Student: The target is a carrier domain-containing protein from Ruminiclostridium: MNEEIFQRLQKIFFTRFNIDFKSKSTMDYEKHLLGEDWGLKPRDLLVLFIDIESQFGISISEKEIERGNFSSINNLVRIISTETACKIGCGMR

The starting nanobody, numbered sequentially, is: QVQLQESGGGLVQPGGSLRLSCAASGTFSLSAAMGWYRQAPGKERELVASILGSSITDYAESVEGRFTISRDNVKNTLYLQMNSLKPEDTAMYYCRDMKTDSWGQGTQVTVSS

A model of the two together, with the target as the first chain:
Amino acid sequence: MNEEIFQRLQKIFFTRFNIDFKSKSTMDYEKHLLGEDWGLKPRDLLVLFIDIESQFGISISEKEIERGNFSSINNLVRIISTETACKIGCGMR
Amino acid sequence: QVQLQESGGGLVQPGGSLRLSCAASGTFSLSAAMGWYRQAPGKERELVASILGSSITDYAESVEGRFTISRDNVKNTLYLQMNSLKPEDTAMYYCRDMKTDSWGQGTQVTVSS
């Protein structure tokens, strides 16, 4: 996983939701953000979506959301990594 | 620059139902983040319901359990199903694309007392 992406997500979660990743384990990063371990509400996911697109300068595919992939920390890191790599490389190909 | 158009408003008795629709003009697609707002006379617009994608939804406490936001990506249309309507729901209802900050012109909902 990209360390920079993870640390920026950590700051977003602290700033927006007052959630500190230090209180979490590696196993929590696979758990659903709306689940009991993270306790986010649907409106929190909407805020998170807008912040991620803005701060990373990416456009997250609606297919990722429809497939349920906007759902855990590890999935967010994968989505952001994929979209950032595509943005950088799409103009070269 | 997306133009949004609401429809489905009208006059209804308390306890009744209405379904609002919001469509984007031309070939533009609604963004993943959409919302319904309402504004009663002399009040500020307030968020009523929001949706991310097709299934991640949130509601104001005043409408939870009575209103349902949904979307149809094939028809490129956002919906608000409003059940058990109360006089307090009387307002102009607006569709908003929350990514582009685009608004529709609004559709009036009047719940007669």

Tutor: Every structure and change in binding here is computed rather than measured.

Student: What does A32->L do in the binder's CDR1?

Tutor: The alanine rests against the target's F49 and E62. With leucine, the design is far more likely to bind, by the model. L32 keeps those partners, probably filling the space better. The binder's A33 now reaches target L46 and I50, and its S54 hydrogen-bonds to E62, while its R71 loses a salt bridge there. This becomes the parent sequence.

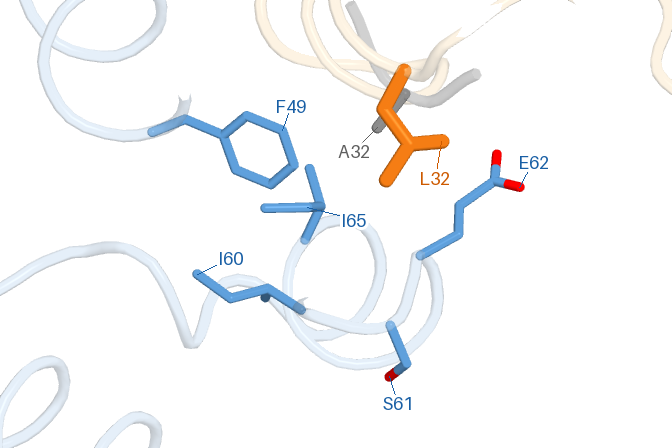
A32->L near target F49, E62 and I65, with the old side chain gray, the new one orange and target residues blue. Throughout, dashed lines are the polar contacts of just the one model drawn; the text goes by what most predictions agree on, which may be fewer bonds.

Student: And S55->T, in CDR2?

Tutor: The serine hydrogen-bonds to target E66. Threonine is predicted to be tolerated, with no real gain, so S55 stays. T55 only grazes target I65, and both its own bond and binder S54's backbone bond to E66 disappear, suggesting that these are dispensable.

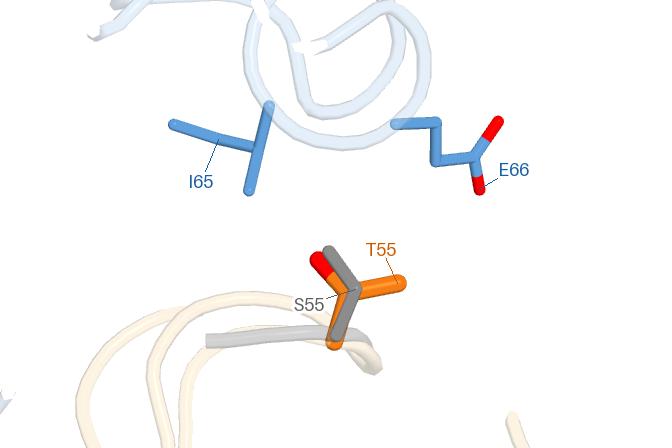
S55->T beside target I65 and E66.

Student: Binder L52 lies against target F49 and I65. What about L52->Y?

Tutor: The calculation strongly disfavors it. No reliable pose emerges, so the new contacts are unknown. A rigid ring with a hydroxyl may not fit this hydrophobic patch.

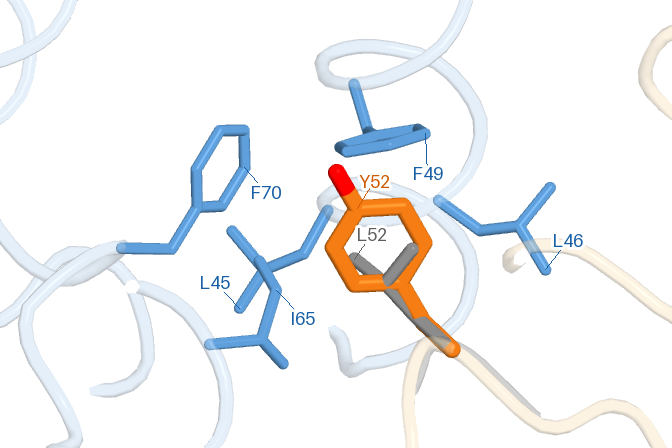
L52->Y overlaid on the parent's pose, among target L45, L46, F49, I65 and F70.

Student: How does T57->I fare?

Tutor: This CDR2 threonine only brushes target P42. The edit is predicted to be advantageous and joins the parent sequence. Isoleucine is just as peripheral, but binder L52 gains contact with target L46. The benefit may be indirect, through how the loop sits, since position 57's own contacts don't explain it.

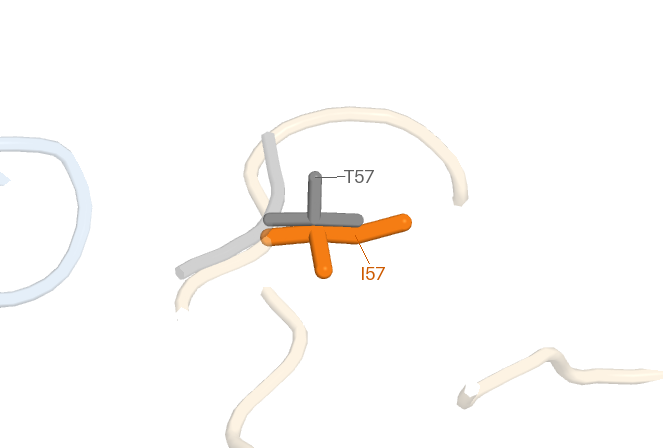
T57->I, with no target residue close enough to be drawn.

Student: What if L32->V shortens the side chain facing target F49 and E62?

Tutor: That design is much less likely to bind, by the model. Valine still meets both, and binder Y59 gains a backbone hydrogen bond to target R43. However, binder A33 leaves target L46 and I50, and binder S54 loses its bond to E62. Leucine's reach seems to help seat its neighbors.

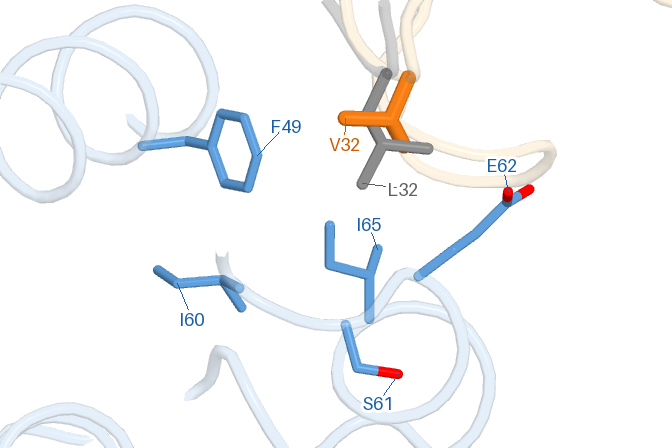
L32->V near target F49, E62 and I65.

Student: And L32->S, a polar residue at that same spot?

Tutor: It is predicted to be severely damaging. Serine hardly reaches target F49, E62 or I65. The binder also loses A33's contact with I50, I56's with I65, and S54's bond to E62. A small hydroxyl side chain probably leaves the hydrophobic surface poorly covered.

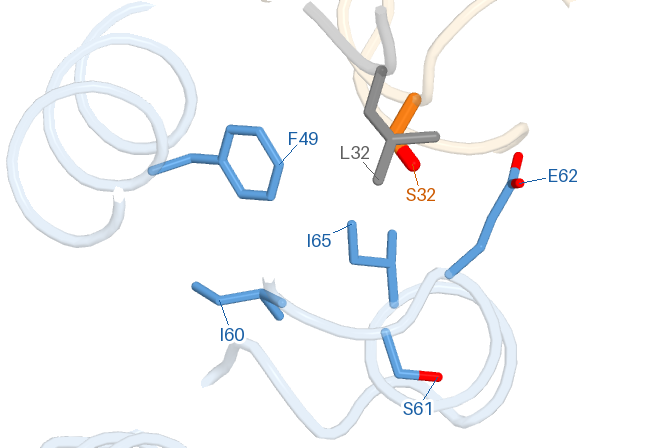
S32 replacing leucine near target F49, E62 and I65.

Student: What happens with G53->S in CDR2?

Tutor: The glycine sits at the fringe of target E62 and I65. Serine is heavily disfavored by the calculation. It presses against I65, while binder I56 loses that partner, A33 loses target L46, and S54 loses its bond to E62. The loop may need glycine's compactness or backbone freedom.

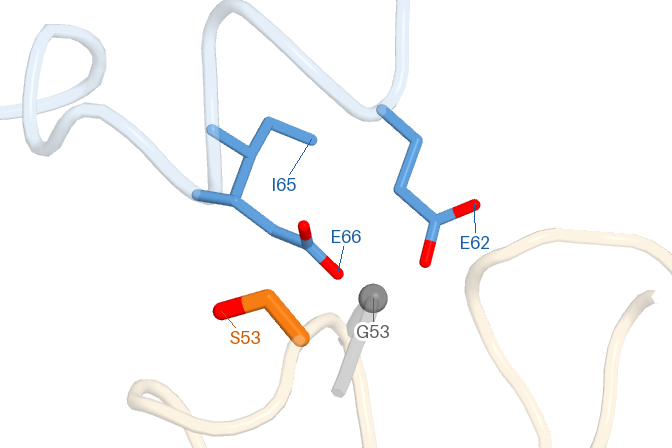
G53->S beside target E62, I65 and E66.

Student: L32->F would offer a ring to target F49 and E62 in place of leucine. What follows?

Tutor: By the model, binding becomes far less likely. F32 touches both and adds target S61, and binder A33 meets F49. Yet binder L52 comes off target L46, and S54's bond to E62 goes. The ring probably shifts how the binder sits.

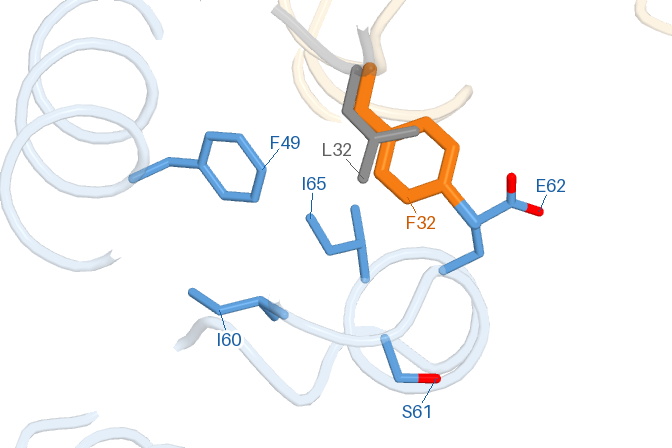
L32->F near target F49, S61 and E62.

Student: What about S50->P?

Tutor: This CDR2 serine makes only glancing contact with target R43 and L46. The calculation is essentially indifferent to proline, and the parent sequence keeps serine. P50 leans on R43 with nothing else changing, so the hydroxyl appears unnecessary.

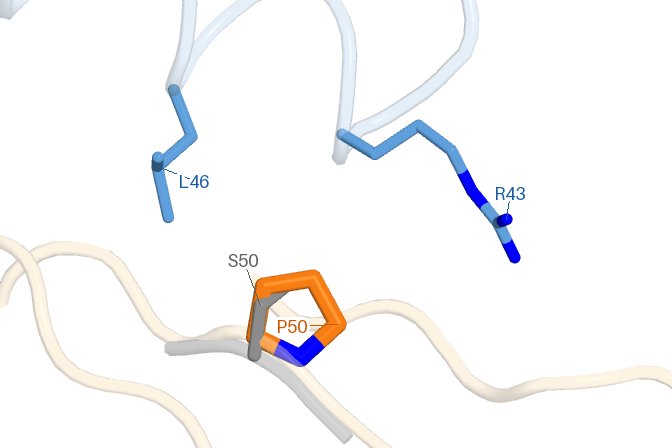
S50->P beside target R43 and L46.

Student: Binder I56, also in CDR2, covers target P42, L45 and I65. Does I56->L matter?

Tutor: It is predicted to be tolerated, about level with the parent, so I56 stays. Leucine holds L45 and I65 but gives up P42. Either branched hydrophobic shape seems to serve here.

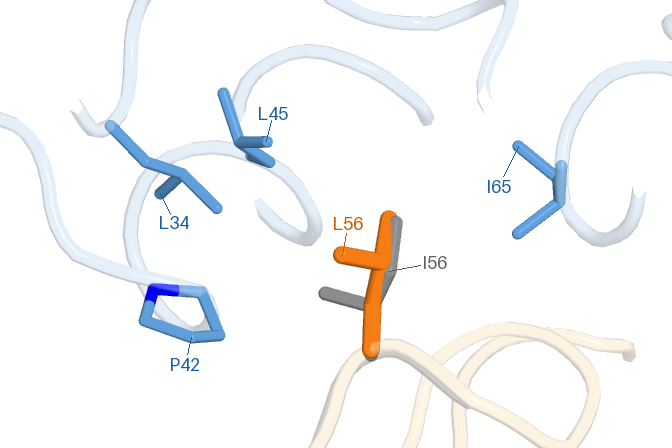
I56->L among target L34, P42, L45 and I65.

Student: Over in CDR3, what does K99->W do?

Tutor: The lysine forms a salt bridge with target E53. Tryptophan is predicted to be highly damaging, and the model cannot place the binder with confidence. The lost charge pair, the added bulk or both could be responsible.

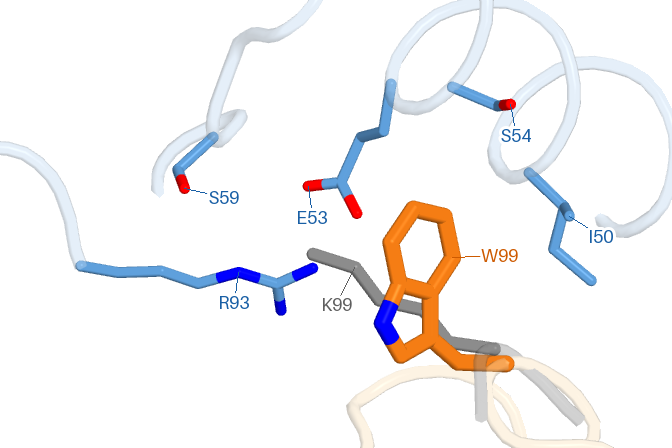
K99->W near target I50, E53 and R93.

Student: And L52->Q, where the leucine now touches target L46, F49 and I65?

Tutor: The design is far less likely to bind, by the model, and has no trustworthy pose. Glutamine is fairly close to leucine in size, so the likely problem is a polar amide among hydrophobic side chains.

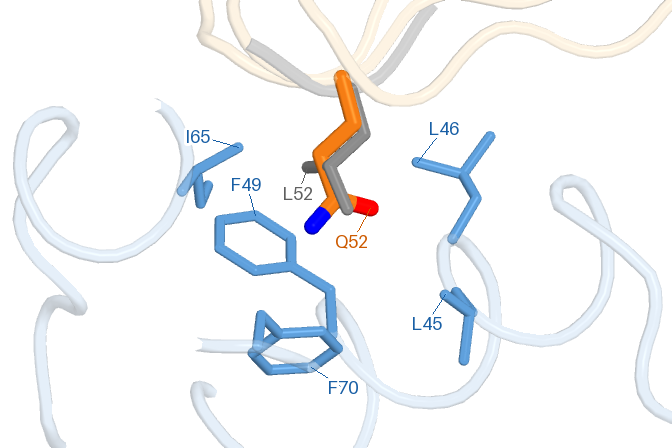
L52->Q among target L45, L46, F49, I65 and F70.

Student: How about D58->Y?

Tutor: This CDR2 aspartate nestles against target P42 and R43 and hydrogen-bonds to R43's backbone. The calculation disfavors the edit. Tyrosine still lies along R43, but the hydrogen bond and the P42 contact are gone. A short acidic group probably suits this spot, with target K41 and R43 close by.

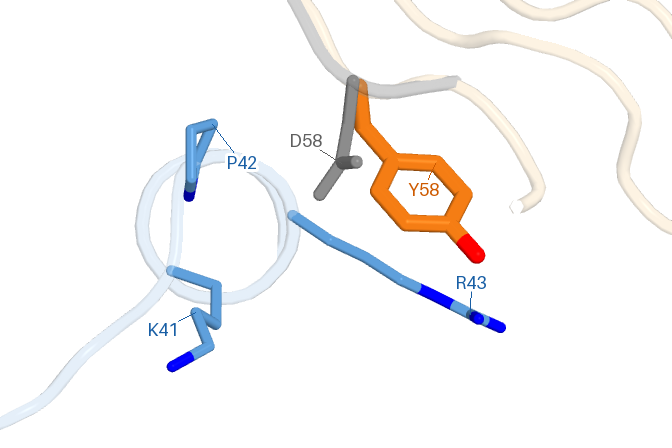
D58->Y beside target K41, P42 and R43.

Student: G53->L puts a hydrophobic group where glycine skirts target E62 and I65. What is the result?

Tutor: It is predicted to do major damage. L53 contacts target I65 and E66, and binder M98 reaches target I50, but binder A33, S54 and I56 lose the same contacts as with serine. Polar and nonpolar replacements behaving alike suggests a need for glycine itself.

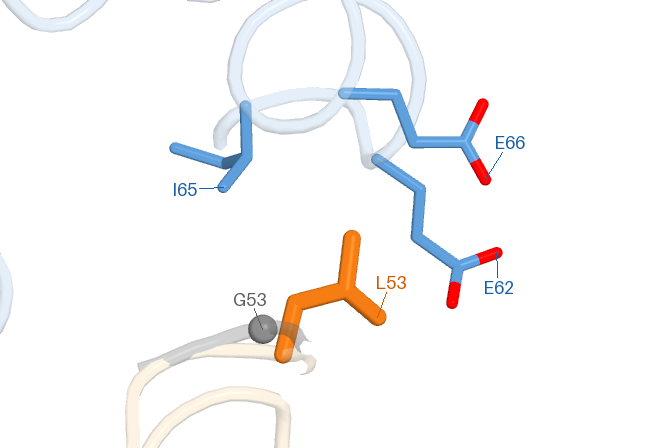
G53->L beside target E62, I65 and E66.

Student: What does L32->H make of leucine's place against target F49 and E62?

Tutor: Histidine is strongly disfavored by the calculation. It keeps both partners and adds target I65, but binder I56 loses I65 and binder S54 no longer bonds to E62. As with phenylalanine, a flat ring seems to unsettle CDR2 next door.

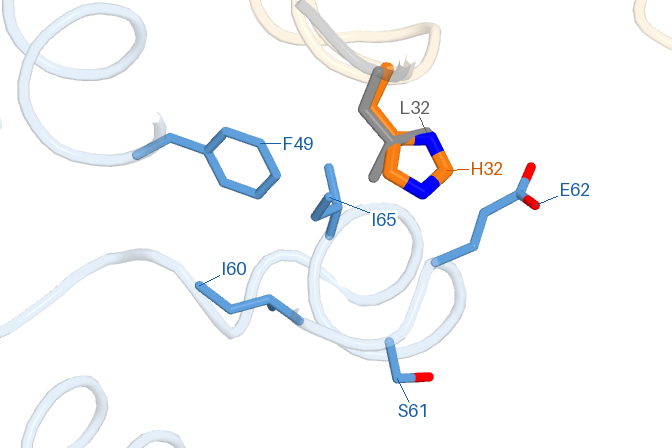
L32->H near target F49, E62 and I65.

Student: And L52->F, keeping the residue against target L46, F49 and I65 hydrophobic?

Tutor: By the model, it is much less likely to bind, again without a dependable pose. Taken with tyrosine and glutamine, this suggests that the site needs leucine's shape as well as its nonpolar character.

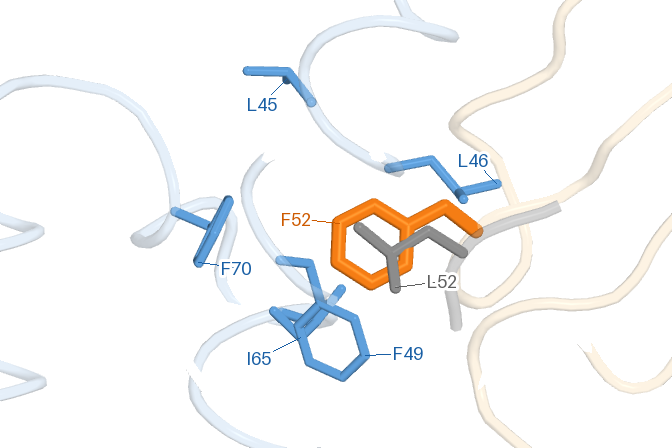
L52->F among target L45, L46, F49, I65 and F70.

Student: What about M98->E in CDR3?

Tutor: The methionine rests on target L46. Glutamate is favored by the calculation and enters the parent sequence. It keeps the L46 contact and forms a salt bridge with target R43, which also gains a hydrogen bond from binder Y37. These interactions presumably outweigh having the binder's positive R96 now close to that arginine.

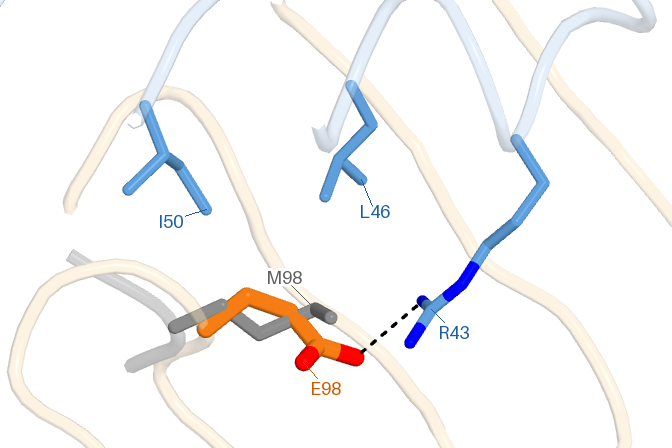
M98->E near target R43, L46 and I50.

Student: Binder S50 lightly touches target R43 and L46. How does S50->N do?

Tutor: It is predicted to be damaging. Asparagine hydrogen-bonds to R43 and meets L46, but binder Y37 and D58 lose their bonds to R43, and binder L52 loses L46. Proline's tolerance, in an earlier parent, came without such losses, so the amide probably competes with existing partners.

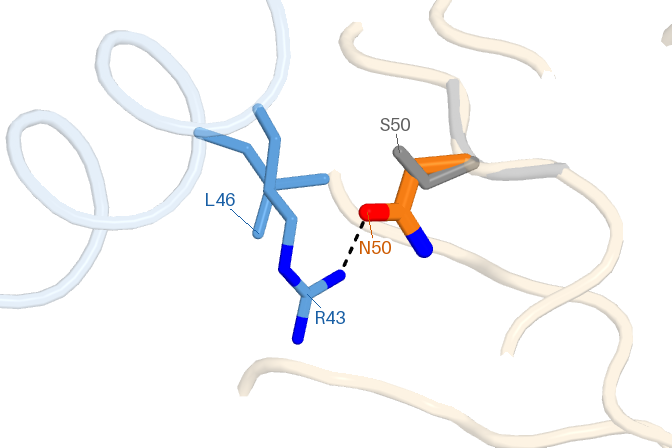
S50->N beside target R43 and L46.

Student: And L32->P, in place of the leucine on target F49 and E62?

Tutor: The calculation disfavors it, though not drastically. Proline touches both and target I65, while binder A33 gains F49 and binder L52 gains target L45 and F70. Binder S54's bond to E62 and I56's contact with I65 are lost. The new packing may partly compensate for leucine's missing reach.

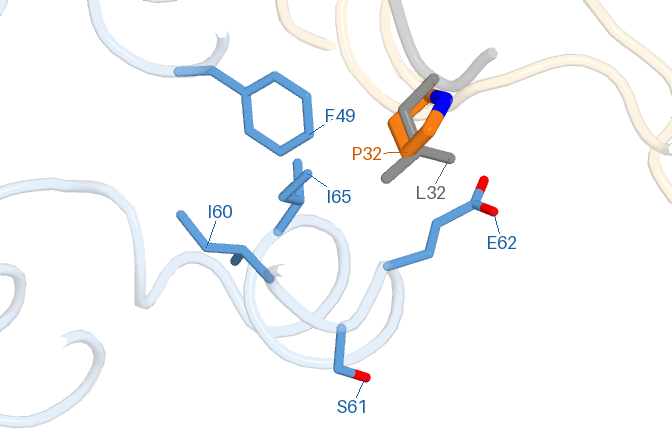
L32->P near target F49, E62 and I65.

Student: Which design comes out best overall?

Tutor: The one carrying A32->L/T57->I/M98->E. By the model, it is far more likely to bind than the starting nanobody, and its interface is confidently predicted.

Its sequence is: QVQLQESGGGLVQPGGSLRLSCAASGTFSLSLAMGWYRQAPGKERELVASILGSSIIDYAESVEGRFTISRDNVKNTLYLQMNSLKPEDTAMYYCRDEKTDSWGQGTQVTVSS

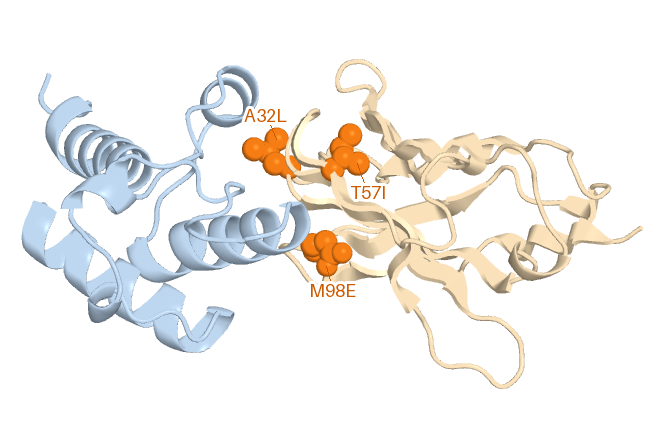
The whole final complex, with the target pale blue, the binder pale orange and side chains that differ from the start as orange spheres.

Student: So what does this target want from a binder?

Tutor: The predictions favor a close aliphatic fit on the helical face around target L46, F49 and I65. That means leucine at binder positions 32 and 52, glycine at 53, and isoleucine or leucine at 56. Isoleucine at 57 is favored too, perhaps indirectly. Every replacement for L32 or G53 loses binder S54's hydrogen bond to target E62, so that bond may signal a well-seated loop.

Around this core, the predictions favor complementary charges: binder D58 and E98 at target R43, supported by binder Y37, and binder K99 at target E53. Position 55 accepts serine or threonine, and position 50 tolerated proline before E98 was present.

They disfavor rings or polar groups at 32 and 52, shorter side chains at 32, added side chains at 53, aromatics in place of D58 or K99, and an amide at 50. A new contact is not enough if the neighboring residues lose theirs.